Scientist: This site on aggrecan core protein from the oyster Crassostrea gigas mixes aromatic and sulfur-containing side chains with charged residues and exposed loop backbone. How does a 70-residue minibinder cover the greasy parts while satisfying the polar ones?

The target: MTQSCDGDWVRYGDSCYRYYTSQMRWMDAFKTCQSDNGFLTDIENADEQAFLQNLTDGGEFWIGASDCAGIWLWYGSTQPWGFTKWDTHQPDNFRNNEHCGEIRPHGMWNDFPCSHTRPFVCKRKVTLSFCDKTWSTRGGRCYKRFPGTLTWINALKLCQSNSATLVNIENFAEQTYVNVNHKIWN

The starting binder: NGKIKELAEQAQKAHKEFKKGNPEEQKKIFERMQKIVEEAEAIPPEDRGDIAGFDMIRMLLIFAQQQLNQ

Predicted structure:
């Protein structure tokens, strides 16, 4: 099994984090994190809070907390609601218009209008290989070499029966891998 | 444009029903919420008008998906 954070992502514990200095509305920031296979960061405990403050150099940023659905919860994460670091008298839902969580400079949380823009931090799990034991992981996809020789059409049928496609092969080494696309075959 | 406001009202109604529904009802309501999001996203950004409503429609769908995954 392989555990890593790609490029611009910083590892802490079992997770990878990326600080975006671009300022976006909360929902657009959330979609940006989703496009990187993550979510706006949740915060499980004080140690993670301290890590985030260091990662952002004490800046302000969106976190994955919102009460838009009527209760405070973490969006994108399975983290139950628990640890909080609300600033004094927060959340106060000022003017019934503050439904998204942010961290202020120096670390305390505030509820803030979701339509305003802030920098943000994305979080995702360190990638473990979740592929079937007979499949290999590369670039967030599963691949499997099938020994033996098959006609092109029979190789395609075999890949499809495994919810996969034939890879685009430019050299012999790539012929040993099959990309799995789960949605096509359900 | 008033269309996003209409869709936001529909999304809030669906959300209230979702919270009270059993798992089977919740799956059907989720599909209804998906359609609402699709209609909202089909409106060009310059014609949406109600940015808060547009974001709320999308956030409520994310909530519903998250509940179904539990």
């Amino acid at each position: 099994m392989t555990q890593s954070c790609d490029g611009d992502w910083v590892r802490y514990g079992d997770s990878c984090y990326r600080y975006y200095t671009s300022q976006m509305r909360w929902m657009d920031a959330f979609k940006t994190c989703q496009s990187d296979n993550g979510f706006l960061t949740d915060i499980e405990n004080a140690d993670e809070q301290a890590f985030l403050q260091n990662l952002t150099d004490g800046g302000e940023f969106w976190i994955g907390a919102s009460d838009c659905a009527g209760i405070w919860l973490w969006y994108g994460s399975t983290q139950p609601w628990g640890f909080t670091k609300w600033d004094t008298h927060q959340p106060d839902n000022f003017r019934n218009n503050e439904h998204c969580g942010e961290i202020r400079p120096h670390g305390m949380w505030n509820d803030f209008p979701c339509s305003h823009t802030r920098p943000f931090v994305c979080k995702r799990k360190v990638t473990l290989s979740f592929c079937d034991k007979t499949w290999s992981t590369r670039g967030g996809r599963c691949y499997k070499r099938f020994p033996g020789t098959l006609t092109w059409i029979n190789a395609l049928k075999l890949c499809q029966s495994n919810s996969a496609t034939l890879v685009n092969i430019e050299n012999f080494a790539e012929q040993t891998y099959v990309n799995v696309n789960h949605k096509i075959w359900n | 444009n008033g269309k996003i406001k209409e869709l936001a009202e529909q999304a809030q109604k669906a959300h209230k029903e979702f919270k009270k529904g059993n798992p089977e009802e919740q799956k059907k309501i989720f599909e209804r919420m998906q359609k609402i999001v699709e209609e909202a996203e089909a409106i060009p950004p310059e014609d949406r008008g109600d940015i808060a409503g547009f974001d709320m429609i999308r956030m409520l769908l994310i909530f519903a998906q998250q509940q179904l995954n539990q």

Colleague: It begins by laying its third helix across the site, while its first helix touches a target loop. The structures and binding effects here may be plausible, but all are computed and none measured.

Scientist: How would you describe the impact of Ile62Ala on binding?

Colleague: Strongly negative, by prediction. In the binder's third helix, Ile62 nestles against target Met27, Phe30 and Tyr75. With alanine, no reliable bound arrangement emerges, presumably because a methyl group cannot fill that hydrophobic space. Isoleucine stays.

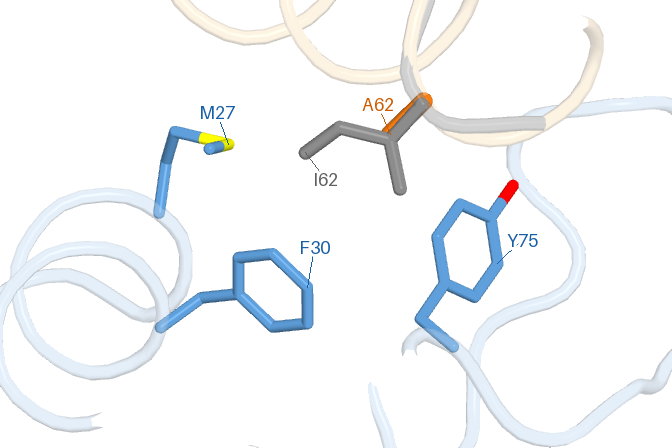
Ile62Ala laid onto the earlier pose near Met27, Phe30 and Tyr75, with the old side chain gray, the new one orange and target residues blue. Only one of the repeated predictions is pictured each time, with dashes for its possible hydrogen bonds; a bond that most other predictions lack is treated as absent in the text.

Scientist: Is the effect of His15Gln on affinity enhancing, neutral or detrimental?

Colleague: Neutral, as modelled. His15, in the binder's first helix, rests on target Ala69 and hydrogen-bonds to its backbone. Glutamine only grazes that residue, so the histidine's bond seems dispensable. The starting design remains the running best.

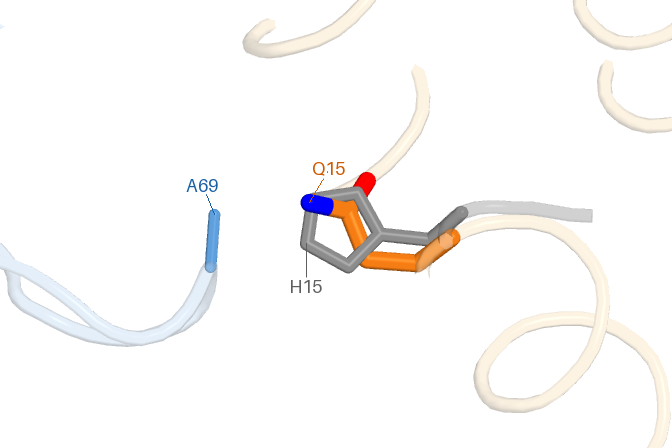
His15Gln beside target Ala69.

Scientist: Would Arg58Tyr with Leu60Tyr compromise the binder's hold?

Colleague: Yes, the predicted hold weakens. In the third helix, Tyr58 keeps the arginine's contact with target Met27 and leans on Lys31, but gives up the salt bridge to Asp28. Leu60 lay against target Cys68 and Ala69, whereas Tyr60 hardly reaches Cys68. The binder shifts, bringing its Met59 onto target Met27. The rings may fit poorly, but neither can be blamed alone. Both are dropped.

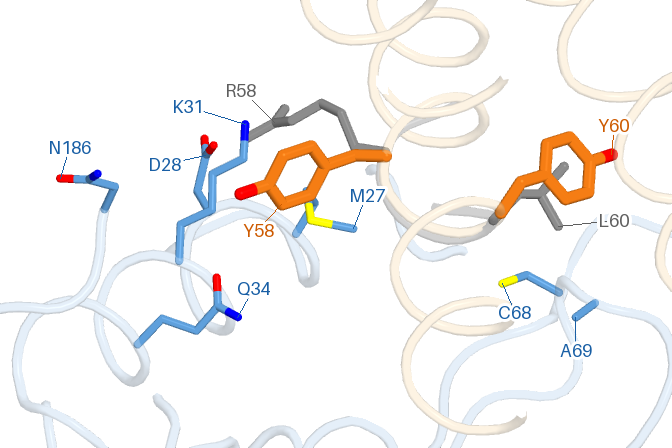
Arg58Tyr and Leu60Tyr, with target residues including Met27, Asp28, Lys31, Cys68 and Ala69.

Scientist: Is the Gln66His variant worse at binding than the running best?

Colleague: Yes, far worse in the prediction. Gln66, late in the binder's third helix, hydrogen-bonds to the backbone of target Trp74 and Gly76. Histidine bonds to the backbone of Ser77 instead. Its ring probably cannot reproduce the geometry of the flexible amide, so glutamine is kept.

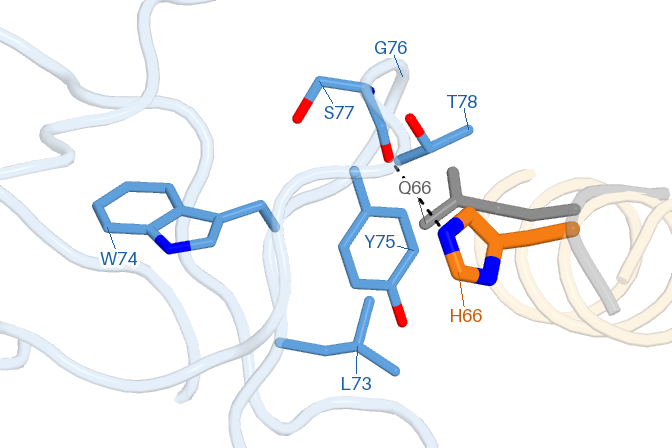
Gln66His beside the target stretch from Leu73 to Thr78.

Scientist: Does the binder bind better with His15Thr?

Colleague: Yes, it is predicted to. Threonine loses the histidine's hydrogen bond but still sits against target Ala69, and binder Lys19 now bonds to that residue's backbone. Binder Arg58 also comes near the like charge of target Lys31. Perhaps a compact side chain keeps the packing that glutamine loses while leaving room for the lysine. This becomes the running best.

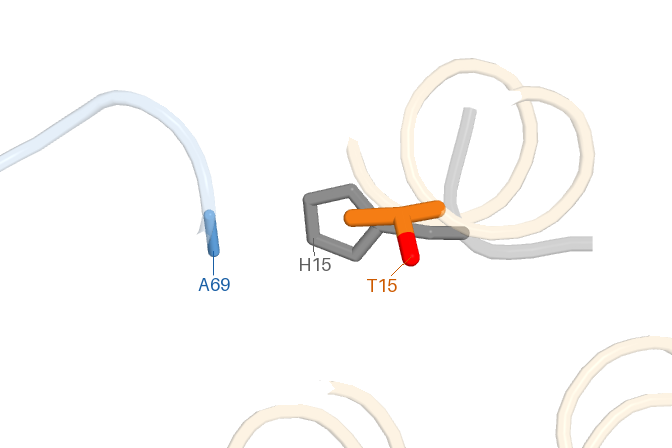
His15Thr beside target Ala69.

Scientist: What impact does Ile51Val have?

Colleague: A negligible one, most likely, going by the model. At this position in the binder's third helix, both side chains lie against target Arg25, so the extra carbon of isoleucine appears to add little. The mutation is not carried forward.

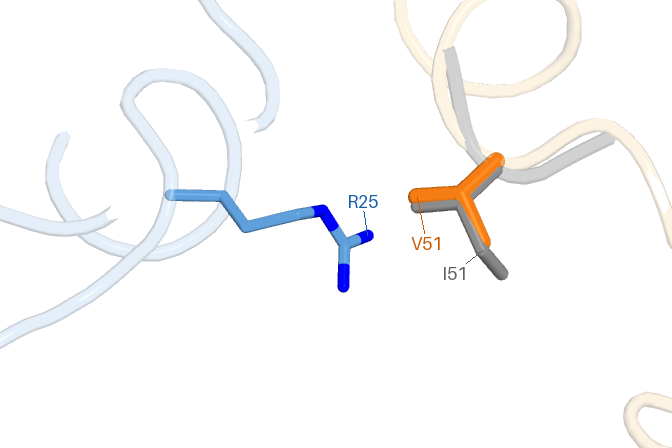
Ile51Val beside target Arg25.

Scientist: How would you classify Asp55Glu?

Colleague: Severely detrimental to predicted affinity. Asp55, in the binder's third helix, forms a salt bridge with target Arg25 and touches Met27. Glutamate does both, but also lies near the negative charge of target Asp28, while binder Arg58 moves away from Arg25. Repulsion may contribute, though the starting design's aspartate was near Asp28 too, so the contacts don't fully explain the loss. Aspartate stays.

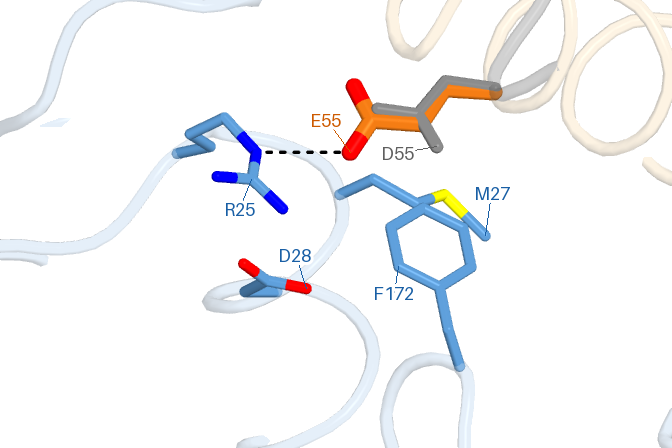
Asp55Glu with the old binder laid onto the new pose, near target Arg25, Met27, Asp28 and Phe172.

Scientist: Would Ile57Thr with Arg58Gln loosen the hold?

Colleague: Unlikely; the modelled hold tightens. Binder Arg58 paired with target Asp28 but sat near the positive Arg25 and Lys31. Glutamine gives up the salt bridge, keeps the packing on Met27 and hydrogen-bonds to Lys31. Neighbouring position 57 makes no lasting target contact with either residue. Relief of repulsion is a reasonable inference, though no variant separates the mutations. Both join the running best.

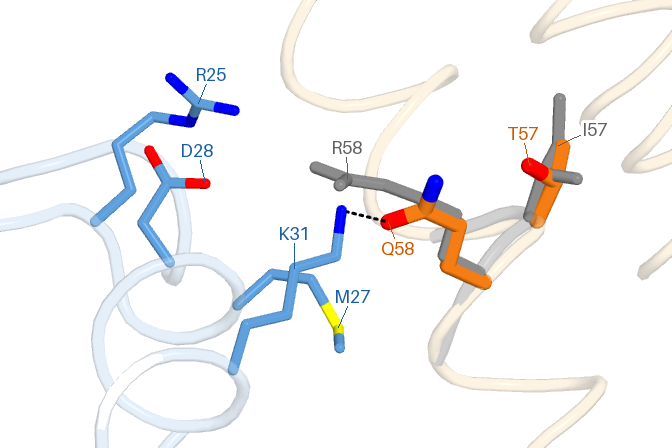
Arg58Gln and Ile57Thr, with target Arg25, Met27, Asp28 and Lys31.

Scientist: Is the variant with Ala52Tyr and Gln66Ile worse than the running best?

Colleague: Yes, its computed binding is much worse. In the third helix, Ala52 only brushed target Ser115, whereas tyrosine reaches Glu170 and Phe172, packing against them and bonding to their backbone. Ile66 cannot make the glutamine's hydrogen bonds and just skims target Leu73. The binder shifts, and its Lys19, Ile51 and Gln58 lose their respective contacts with target Ala69, Arg25 and Met27. The new contacts evidently don't compensate, and neither mutation is kept.

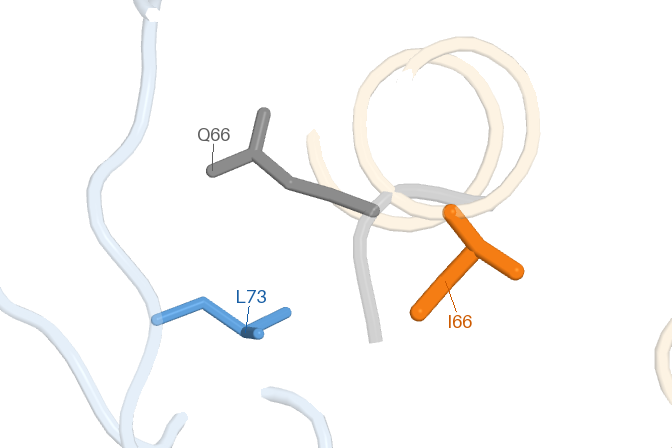
Gln66Ile near target Leu73, with the old binder laid onto the new pose.

Scientist: Does Ile62Arg make it bind better?

Colleague: No, worse, according to the prediction. The arginine's carbon chain still lies on target Met27 and Phe30, but the isoleucine's contact with Tyr75 is gone. Taken with the alanine result, this suggests the spot needs nonpolar bulk, which arginine only partly supplies. Ile62 remains.

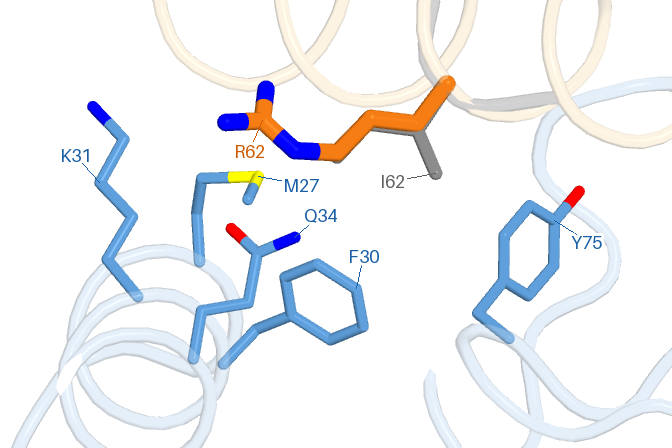
Ile62Arg among target Met27, Phe30, Lys31, Gln34 and Tyr75.

Scientist: How would you describe the impact of Gln66Leu?

Colleague: Very negative, in the model, which finds no dependable placement for the binder. Leucine is about the size of glutamine but has no polar group for the backbone of target Trp74 and Gly76. Since histidine also fails here, both hydrogen bonding and its geometry seem to matter. Glutamine stays.

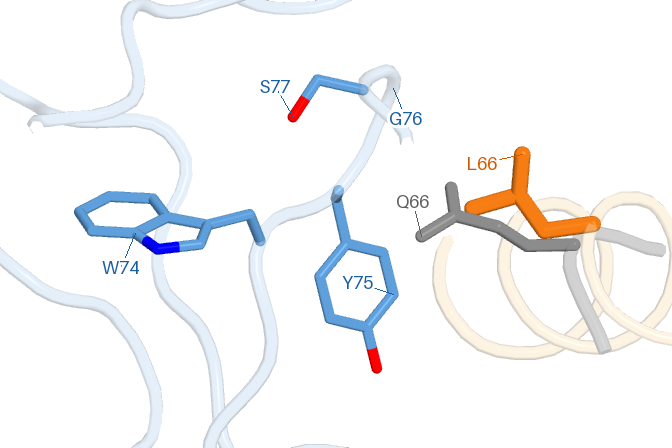
Gln66Leu beside target Trp74, Tyr75, Gly76 and Ser77.

Scientist: Is Ala52Met with Phe63Leu enhancing, neutral or detrimental?

Colleague: Detrimental, as predicted. Met52 reaches target Cys114, while binder Met59 loses its contact there. Phe63, in the third helix, spanned target Ala69, Leu73 and Tyr75, and leucine covers only the latter two. Either the smaller side chain or competition between the methionines could be responsible. The pair is set aside.

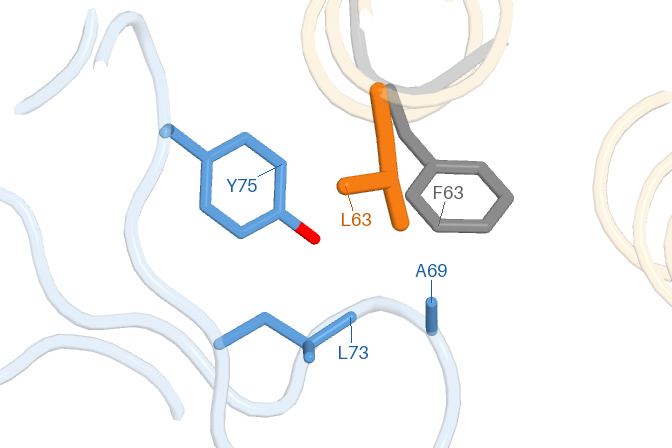
Phe63Leu near target Ala69, Leu73 and Tyr75, with the old binder laid onto the new pose.

Scientist: Would Asp55Asn with Phe63Tyr compromise the hold?

Colleague: Yes, the expected hold is far weaker. Asparagine still touches target Met27 but, being neutral, forms no salt bridge with Arg25. Tyr63 retains the phenylalanine's contacts with target Ala69, Leu73 and Tyr75. The lost charge is the more obvious suspect, although a hydroxyl in a greasy patch could also be costly. Neither is adopted.

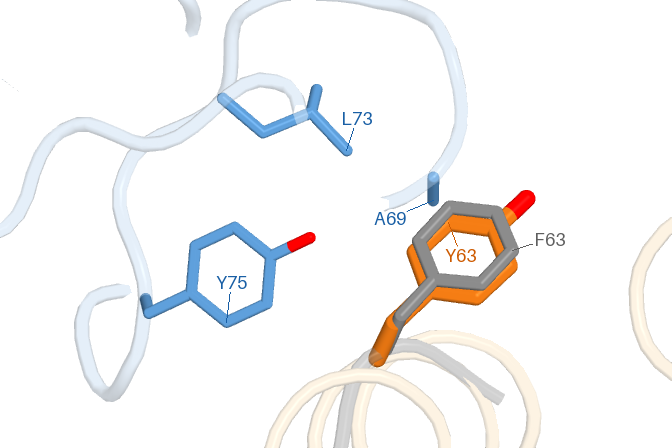
Phe63Tyr against target Ala69, Leu73 and Tyr75.

Scientist: Is the variant with Asp55Gln and Met59Leu worse than the running best?

Colleague: Yes, it is predicted to bind less well. Gln55 stays on target Met27 but trades the Arg25 salt bridge for a hydrogen bond to Asp28. Met59, in the middle of the binder's contact surface, lay on target Trp26, Cys68 and Cys114; leucine keeps the first two and exchanges Cys114 for Met27 and Tyr75. Binder Gln58 leaves Met27, and binder Glu41 picks up target Thr151 and the Trp152 backbone. The missing salt bridge may again matter, but leucine's share is unknown. The running best is unchanged.

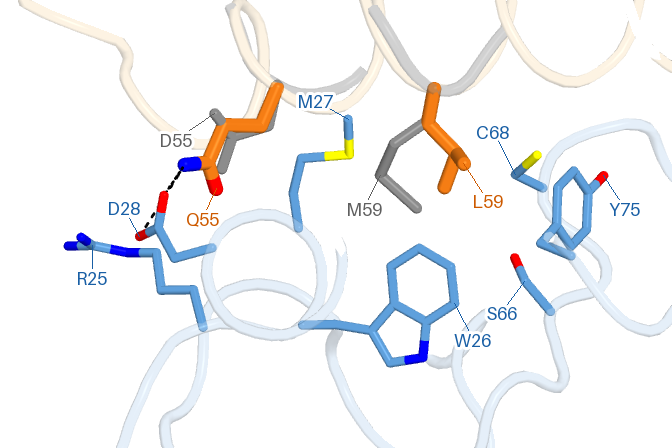
Met59Leu and Asp55Gln with the old binder laid onto the new pose, near target residues including Arg25, Trp26, Met27, Asp28 and Cys68.

Scientist: Does it bind better with Leu60Gln and Phe63Trp?

Colleague: No, the modelled binding is worse. Gln60 stays against target Cys68 and bonds to its backbone, but leaves Ala69. Trp63 keeps target Ala69 and Tyr75 while losing Leu73. Binder Lys19 and Met56 gain packing on target Ala69 and His99, respectively. Poorer nonpolar coverage by either new residue may outweigh those gains, and both are discarded.

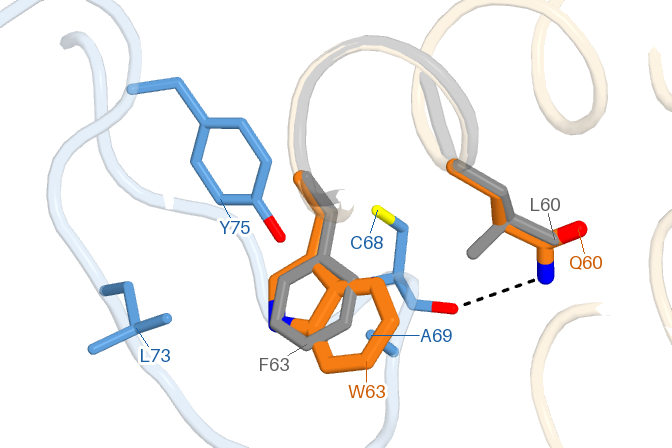
Phe63Trp and Leu60Gln, with target Cys68, Ala69, Leu73 and Tyr75.

Scientist: And the impact of Leu68Met?

Colleague: Negligible, by prediction. At the end of the binder's third helix, neither leucine nor methionine touches the target consistently, which probably explains the indifference. Leucine stays.

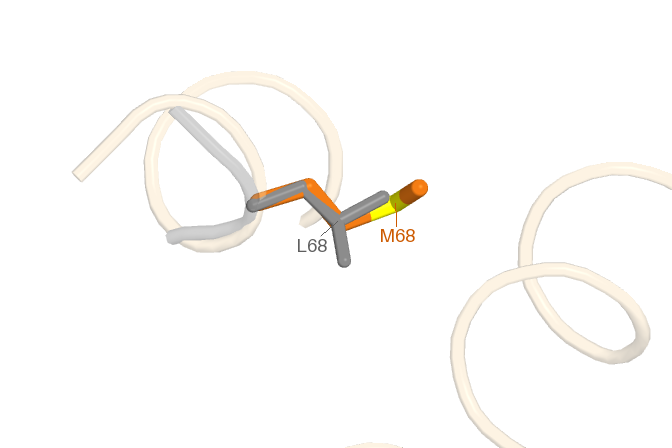
Leu68Met, with no target residue close enough to be drawn.

Scientist: Which design comes out best overall?

Colleague: The one carrying His15Thr, Ile57Thr and Arg58Gln. It is predicted to bind far better than the start, with a confidently modelled interface.

Its sequence: NGKIKELAEQAQKATKEFKKGNPEEQKKIFERMQKIVEEAEAIPPEDRGDIAGFDMTQMLLIFAQQQLNQ

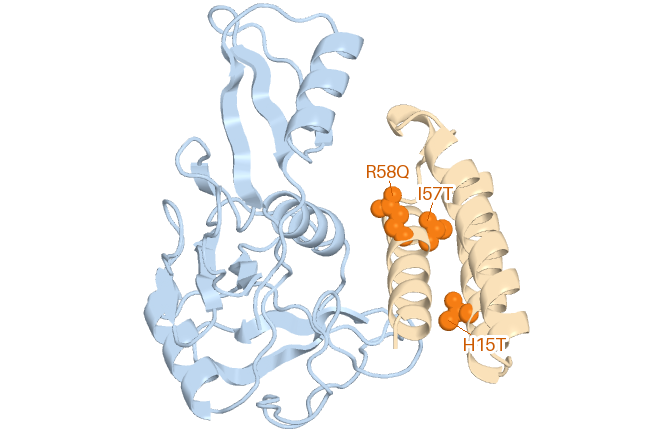
The whole final complex, with the target pale blue, the binder pale orange and side chains that differ from the start as orange spheres.

Scientist: So what does this target want from a binder?

Colleague: The predictions favor a nonpolar helical face with precisely placed polar groups around it. Binder Ile62 supplies branched bulk against target Met27, Phe30 and Tyr75. Binder Met59, Leu60 and Phe63, with Met56 alongside, cover target Trp26, Cys114 and the loop from Cys68 to Tyr75, though the first three change only in paired mutations and Met56 is untested.

Among the binder's polar positions, they favor glutamine at 66 for the target's Trp74 and Gly76 backbone, and a short acid at 55 for target Arg25. A neutral amide at 58, seen only together with Thr57, appears to suit target Lys31. A compact threonine at 15 sits on target Ala69, whose backbone takes a bond from binder Lys19. Binder positions 51 and 68 tolerate conservative swaps.

The predictions argue against shrinking or charging binder position 62, replacing its Gln66, and lengthening or neutralizing its Asp55. Extra contacts elsewhere do not make up for disturbing these anchors.